# Swaps in a nanobody against Tol-pal system-associated acyl-CoA thioesterase

The target is Tol-pal system-associated acyl-CoA thioesterase: MTDPKSAESVLQVRVYYEDTDAGGVVFYANYLKFLERARTEWLRNLGVNQSNLAVSEQRLFVVRSLDMSYRKPARLDDLLTIRSRVTRLGRASIHFAQRAERDGELLAEGNIQVCCVDAIHMRPAELPADVRAKLEFIQE

The starting nanobody, numbered sequentially rather than by an antibody scheme, is: QLQLVESGGGLVQAGGSMRLSCAASGSISGKVYGWHRQAPGKQRELVAAIFTNGRMYDDSVKGRFTISRDNTKNTVYLQMNSLKVEDTAVYYCARDSSSTGRPEYWGQGTQVTVSS

A model of the two together, with the target as the first chain:
């Protein structure tokens, strides 16, 4: 039986040479890339295509702020599990809690605030109604 | 050429505080900077990084250390509070490459020694 963290999304990421330093260790900035990838796939699984959103709605998602804790390095060929949850949904913002794990061991985690902006002026803009509805459904 | 010069290190008692400064020879705006440290016999490790829109801390220092910057002085800071003997290390300032995200430019380092 699955304990439903029903709002939790999971993405697995294999660490490649391009993600590591000369010693085969993932440098800290690559965690941000893994987390961004996970948010993108989470939205895709909900039917939210960010490139279509930019064209049809003139809306983009940008990171407004992040607060991260780094515990341990990942290494070449590690299979990371990226877990993502929406913790708060504002008028123009989505707040994520995200974790990077290896075999159940926490490597890094953080809180990331994503802001919906108009593509022309890059100012905060209300989430499109369709996107909000999808996000509210999974939040309960 | 970009130069990074650390200052503010020295000897401090456990439980004490210290502020490190990293003066850059050029603009720091829009660039990612970090503090790293190297204890004897260990590899250099991340302490804290400051991004345009956020910060990352090693878990062992989160809540005790604060990275910050002053763009008008082209200086990056590390405020270290509640220092522990295990914080003893040479501390290095680094600027990350915009293309790879890896530390690319390094300062000479400043010694921090925490005595019991």
């Amino acid at each position: 039986m699955t304990d439903p963290k029903s709002a939790e999304s999971v993405l697995q990421v294999r660490v490649y040479y391009e993600d590591t330093d000369a010693g085969g260790v993932v440098f800290y900035a690559n965690y941000l890339k893994f987390l961004e990838r996970a948010r993108t796939e989470w939205l895709r699984n909900l039917g939210v295509n960010q490139s279509n959103l930019a064209v049809s709605e003139q809306r983009l998602f940008v990171v407004r702020s992040l607060d991260m804790s780094y515990r341990k390095p990942a290494r070449l060929d590690d299979l990371l599990t990226i877990r993502s949850r929406v913790t708060r949904l504002g008028r123009a913002s989505i707040h994520f809690a995200q974790r990077a794990e290896r075999d159940g061991e926490l490597l890094a985690e953080g809180n990331i605030q994503v802001c919906c902006v108009d593509a022309i002026h890059m100012r905060p803009a209300e989430l499109p109604a369709d996107v909000r509805a999808k996000l509210e459904f999974i939040q309960e | 050429q970009l130069q990074l010069v650390e200052s503010g290190g020295g000897l401090v008692q456990a439980g004490g505080s210290m502020r490190l400064s990293c003066a850059a020879s050029g603009s720091i705006s829009g660039k990612v900077y970090g503090w790293h440290r190297q204890a004897p016999g260990k590899q250099r490790e991340l302490v804290a990084a400051i991004f345009t829109n956020g910060r990352m801390y090693d878990d062992s220092v989160k809540g005790r250390f604060t990275i910050s910057r002053d763009n008008t002085k082209n200086t990056v800071y590390l405020q270290m509070n509640s220092l522990k003997v295990e914080d003893t290390a040479v501390y290095y300032c680094a600027r990350d490459s915009s293309s790879t995200g890896r530390p690319e430019y390094w300062g000479q380092g400043t010694q921090v020694t925490v005595s019991s």

Every structure and binding outcome here is a computed prediction, and nothing has been measured.

What happens when the binder's CDR3 takes two swaps, Asp96 to Trp and Thr100 to Glu?

Result: The candidate is far inferior to the starting sequence by the score. Asp96 had hydrogen-bonded to target Tyr28 and Thr100 had grazed target Phe27, but now no reliable binding pose emerges. Bulky tryptophan may crowd Tyr28, though the glutamate could also be responsible.

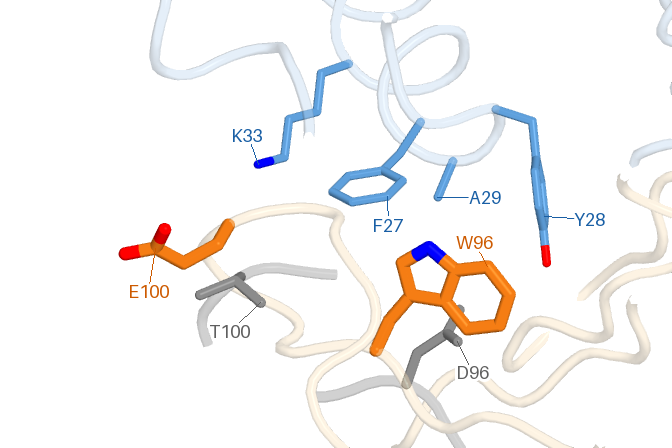
Asp96 to Trp and Thr100 to Glu near target Phe27 and Tyr28, with old side chains gray, new ones orange and target residues blue. Here and below, any dashes link polar atoms that lie close in one sampled model; only those that persist from model to model count as bonds in the text.

How does Val32 to Thr in the binder's CDR1 fare?

Result: It is superior by the score and becomes the parent sequence, the base for further swaps. Neither side chain holds a steady contact with the target, so the contacts leave the gain unexplained.

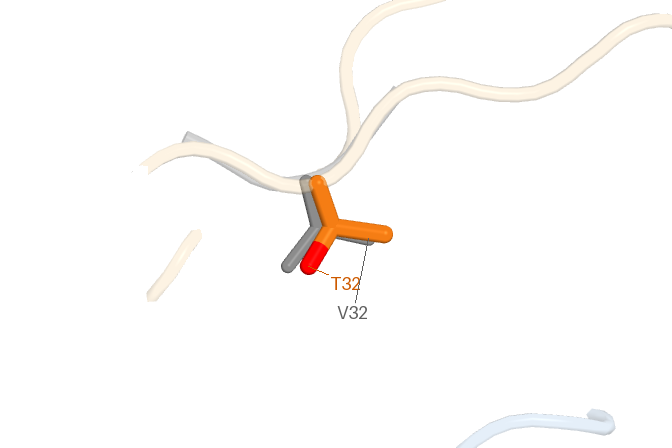
Val32 to Thr, with no target residue near enough to draw.

What about Tyr57 to Leu with Asp58 to Pro in CDR2?

Result: By the score, this pair is far inferior to the parent sequence. Leu57 keeps the backbone hydrogen bonds to target Met68 and Tyr70, and Pro58 rests against Tyr70, which Asp58 only brushed. However, binder Phe51 loses its packing against target Tyr28, suggesting a shift in how CDR2 sits.

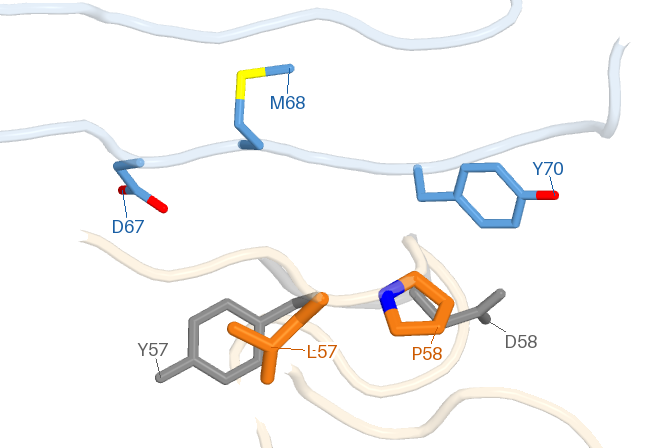
Tyr57 to Leu and Asp58 to Pro beside target Asp67, Met68 and Tyr70.

What follows from Arg55 to Met and Met56 to Lys, also in CDR2?

Result: The candidate scores as far inferior and cannot be placed with confidence. In the parent, Arg55 pairs its backbone with target Leu66 and Met68, while Met56 nestles against target Tyr28, Met68 and Tyr70. A charged lysine probably suits that hydrophobic patch poorly, but the two effects are not separated.

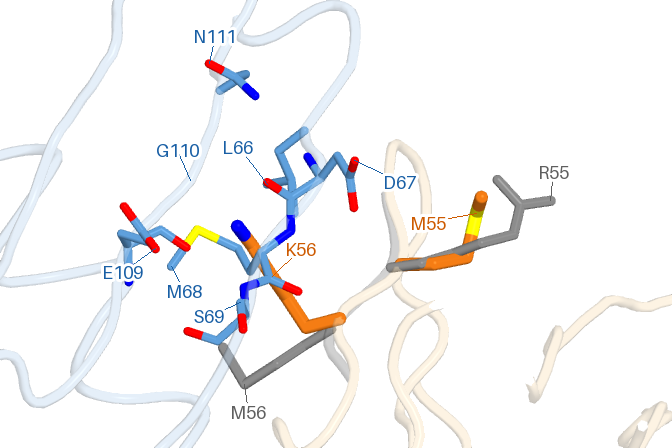
Arg55 to Met and Met56 to Lys, overlaid on the parent's pose near target Leu66 to Ser69.

And Arg55 to Ile on its own?

Result: This single swap is far inferior by the score, with no dependable pose. Arginine's bonds to target Leu66 and Met68 use backbone atoms that isoleucine also has, so the contacts alone do not explain the drop. The long, charged side chain may help support the local shape.

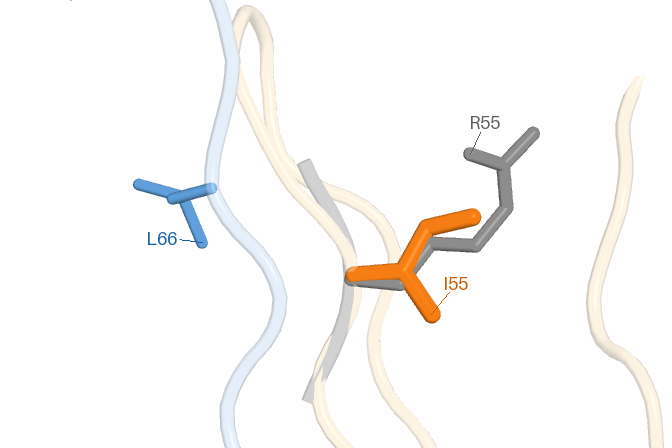
Arg55 to Ile, overlaid on the parent's pose beside target Leu66.

How do Gly54 to Ile and Arg55 to Glu perform together in CDR2?

Result: They are far inferior by the score, and the binder's placement becomes uncertain. Parent Gly54 lightly touches target Leu66, next to the backbone pairing of Arg55. The turn may need glycine's flexibility, although losing arginine could account for the result by itself.

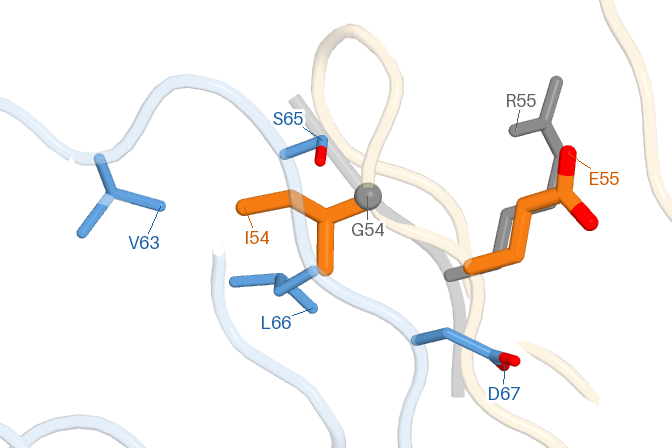
Gly54 to Ile and Arg55 to Glu, overlaid on the parent's pose near target Val63, Ser65, Leu66 and Asp67.

What does Asn53 to Gly do in CDR2?

Result: It leaves the candidate far inferior by the score. Glycine retains the backbone pairing with target Leu66 but loses asparagine's hydrogen bond to the backbone of target Val63. The amide side chain likely pins this turn to the target strand.

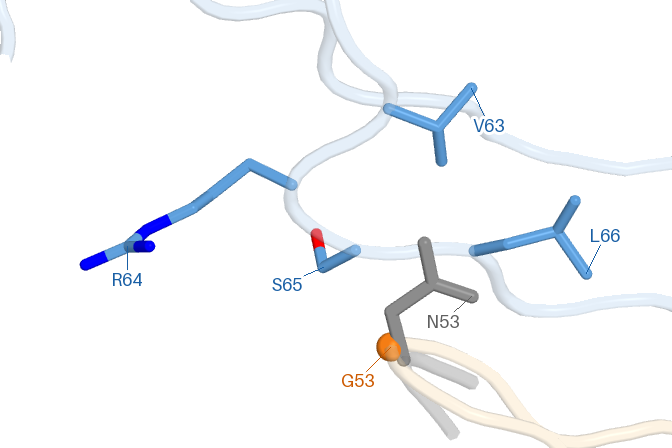
Asn53 to Gly alongside target Val63 to Leu66.

Where does Ser98 to Leu in CDR3 land?

Result: It is inferior to the parent sequence by the score. Neither residue steadily contacts the target. Binder Leu46 gains packing against target Tyr70, and binder Phe51 against target Ala29, so the contacts offer no clear reason for the decline.

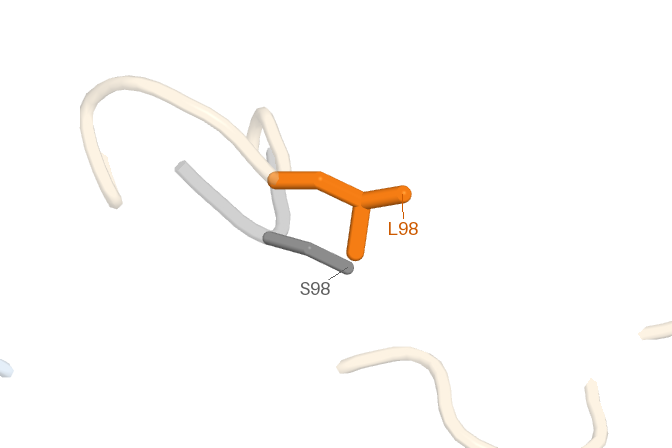
Ser98 to Leu, with no target residue within drawing range.

What comes of Asn53 to Glu plus Gly54 to Tyr in CDR2?

Result: The score marks this candidate as far inferior, and no trustworthy pose is found. The parent's compact turn hydrogen-bonds to target Val63 and Leu66. A longer, charged side chain and an aromatic ring may fit that spot badly, with either or both to blame.

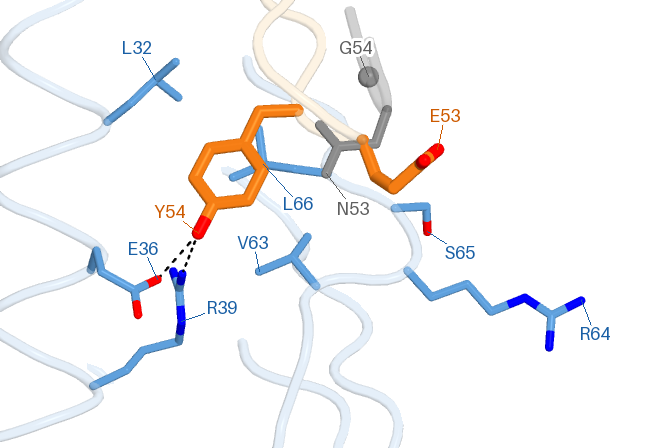
Asn53 to Glu and Gly54 to Tyr near target Leu32, Glu36, Arg39 and Val63 to Leu66.

Suppose Asn53 to Asp in CDR2 joins Asp96 to Leu and Arg102 to Lys in CDR3?

Result: The trio is far inferior by the score and lacks a reliable pose. Aspartate's side chain cannot donate asparagine's hydrogen bond to target Val63, and leucine's cannot bond to target Tyr28. Either loss is a plausible cause, while the effect of replacing Arg102, which lay against target Phe27, is unresolved.

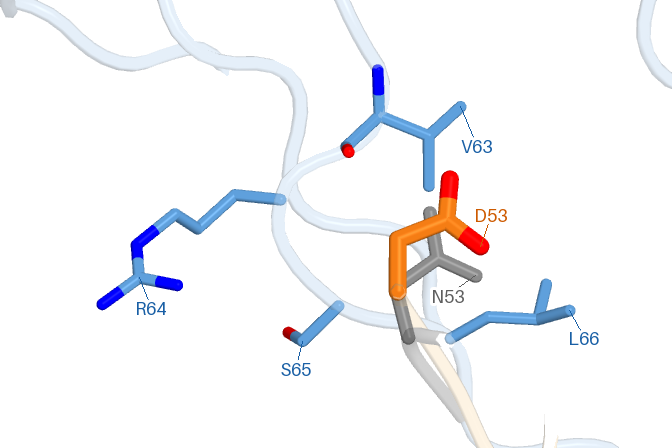
Asn53 to Asp next to target Val63 to Leu66.

How does CDR3 respond to Asp96 to Ser with Arg102 to Lys?

Result: This candidate is superior by the score, and both swaps enter the parent sequence. Ser96 preserves the hydrogen bond to target Tyr28, and Lys102 the packing against target Phe27. Elsewhere, binder Leu46 and Phe51 gain packing against target Tyr70 and Ala29 respectively, and binder Ser99 gains a backbone hydrogen bond to target Lys33. The smaller side chains may together let the binder settle more snugly.

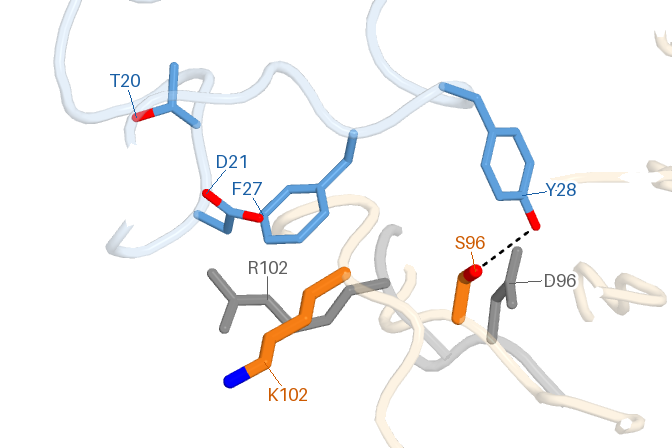
Asp96 to Ser and Arg102 to Lys with target Thr20, Asp21, Phe27 and Tyr28.

What is the effect of Gly101 to Ala in CDR3?

Result: Alanine proves inferior by the score. Glycine skimmed target Phe27, Ala29 and Asn30, whereas alanine brushes only Phe27. Binder Phe51 and Ser96 lose their contacts with target Tyr28, and Ser99 its bond to target Lys33. The added methyl group may nudge the loop away from the target helix.

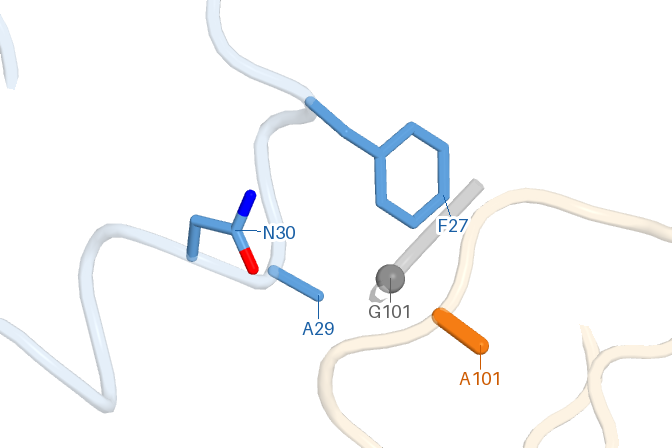
Gly101 to Ala facing target Phe27, Ala29 and Asn30.

What if Ser29 to Arg and Thr32 to Ile in CDR1 accompany Asp58 to Asn in CDR2?

Result: The combination is superior by the score and becomes the parent sequence. Ile32 packs against target Tyr28, which threonine only grazed. Arg29, like serine, has no steady target contact, Asn58 still brushes target Tyr70, and binder Asn53 loses packing against target Val63. Hydrophobic contact with the Tyr28 ring is a plausible source of the gain, but no candidate isolates it.

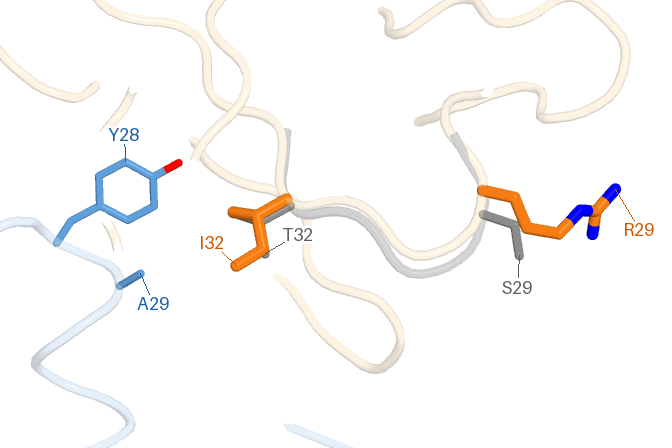
Thr32 to Ile and Ser29 to Arg, shown with target Tyr28 and Ala29.

How does Asn58 to Pro in CDR2 compare?

Result: It is far inferior by the score. Both residues touch target Tyr70 only lightly, but binder Ile32 and Leu46 lose their packing against target Tyr28 and Tyr70 respectively. Target Ser69 also trades its hydrogen bond with binder Asp59 for one with Lys62. Proline's rigid backbone may distort this segment, consistent with the earlier Pro58 candidate.

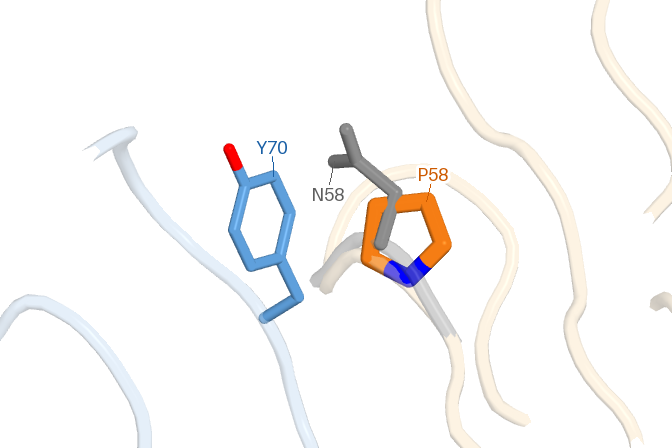
Asn58 to Pro beside target Tyr70.

What do Met56 to Ile and Asn58 to Asp in CDR2 yield with Ser96 to Pro in CDR3?

Result: They yield a far inferior candidate by the score, without a convincing pose. Branched isoleucine may not fit where methionine met target Tyr28, Met68 and Tyr70, and proline lacks serine's hydroxyl for bonding to Tyr28. Asp58, at the edge of target Tyr70, was tolerated earlier and seems less suspect.

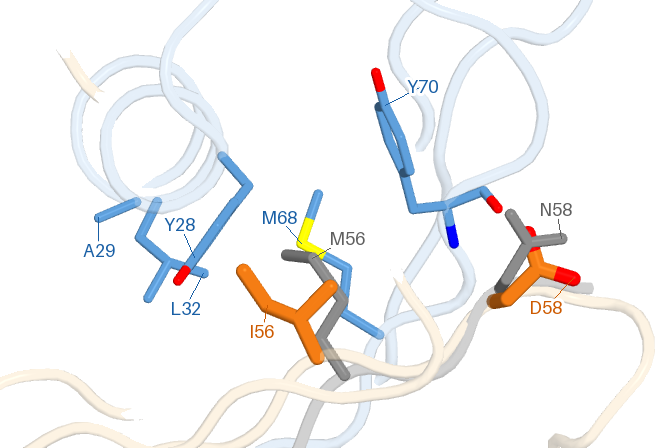
Met56 to Ile and Asn58 to Asp near target Tyr28, Leu32, Met68 and Tyr70.

What about Gly54 to Leu in CDR2 with Ser96 to Asp in CDR3?

Result: By the score the pair is far inferior, and its pose is uncertain. Aspartate, like serine, bonded to target Tyr28 in earlier parents. Suspicion therefore falls mainly on putting leucine in glycine's place beside target Leu66, though that swap is never tested alone.

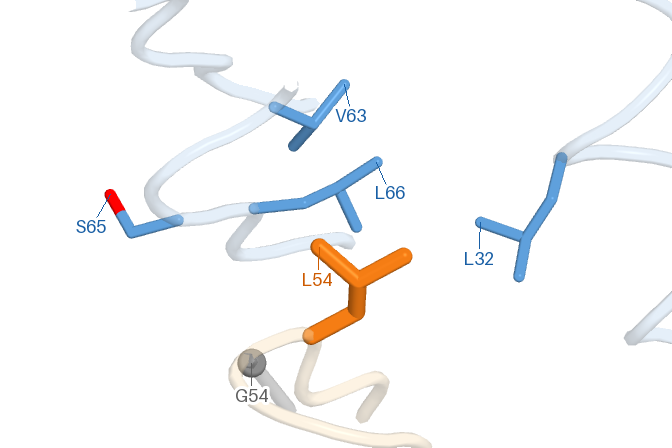
Gly54 to Leu among target Leu32, Val63, Ser65 and Leu66.

The best design overall carries Ser29 to Arg, Val32 to Ile (by way of Thr), Asp58 to Asn, Asp96 to Ser and Arg102 to Lys. It is far superior to the start by the score, and its interface is predicted with confidence.

Its sequence is: QLQLVESGGGLVQAGGSMRLSCAASGSIRGKIYGWHRQAPGKQRELVAAIFTNGRMYNDSVKGRFTISRDNTKNTVYLQMNSLKVEDTAVYYCARSSSSTGKPEYWGQGTQVTVSS

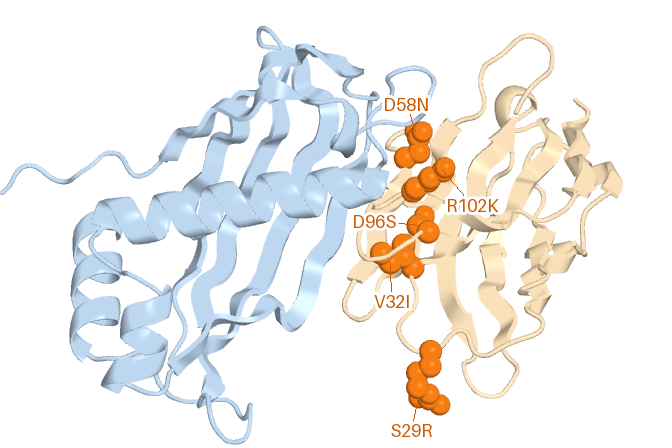
The final complex, with the target pale blue, the binder pale orange and side chains that differ from the start as orange spheres.

Against this target, the predictions favor a binder that pairs with the exposed strand from target Leu66 to Tyr70, using the backbones of Asn53, Arg55, Tyr57 and Asp59. Asn53 adds an amide bonded to target Val63, while Asp59 and Lys62 supply charges complementary to target Arg71 and Asp67.

They also favor surrounding target Tyr28 with hydrophobic binder residues (Ile32, Leu46, Ala49, Phe51 and Met56) and giving it a small hydrogen-bonding partner at position 96. In CDR3, Lys102 and Pro103 cover target Phe27, and glycine is preferred to alanine at 101. The predictions disfavor replacing Asn53 or Arg55 and placing proline at 58. On the weaker evidence of combined swaps, they also argue against bulk at 54, charge or branching at 56, and nonpolar residues at 96.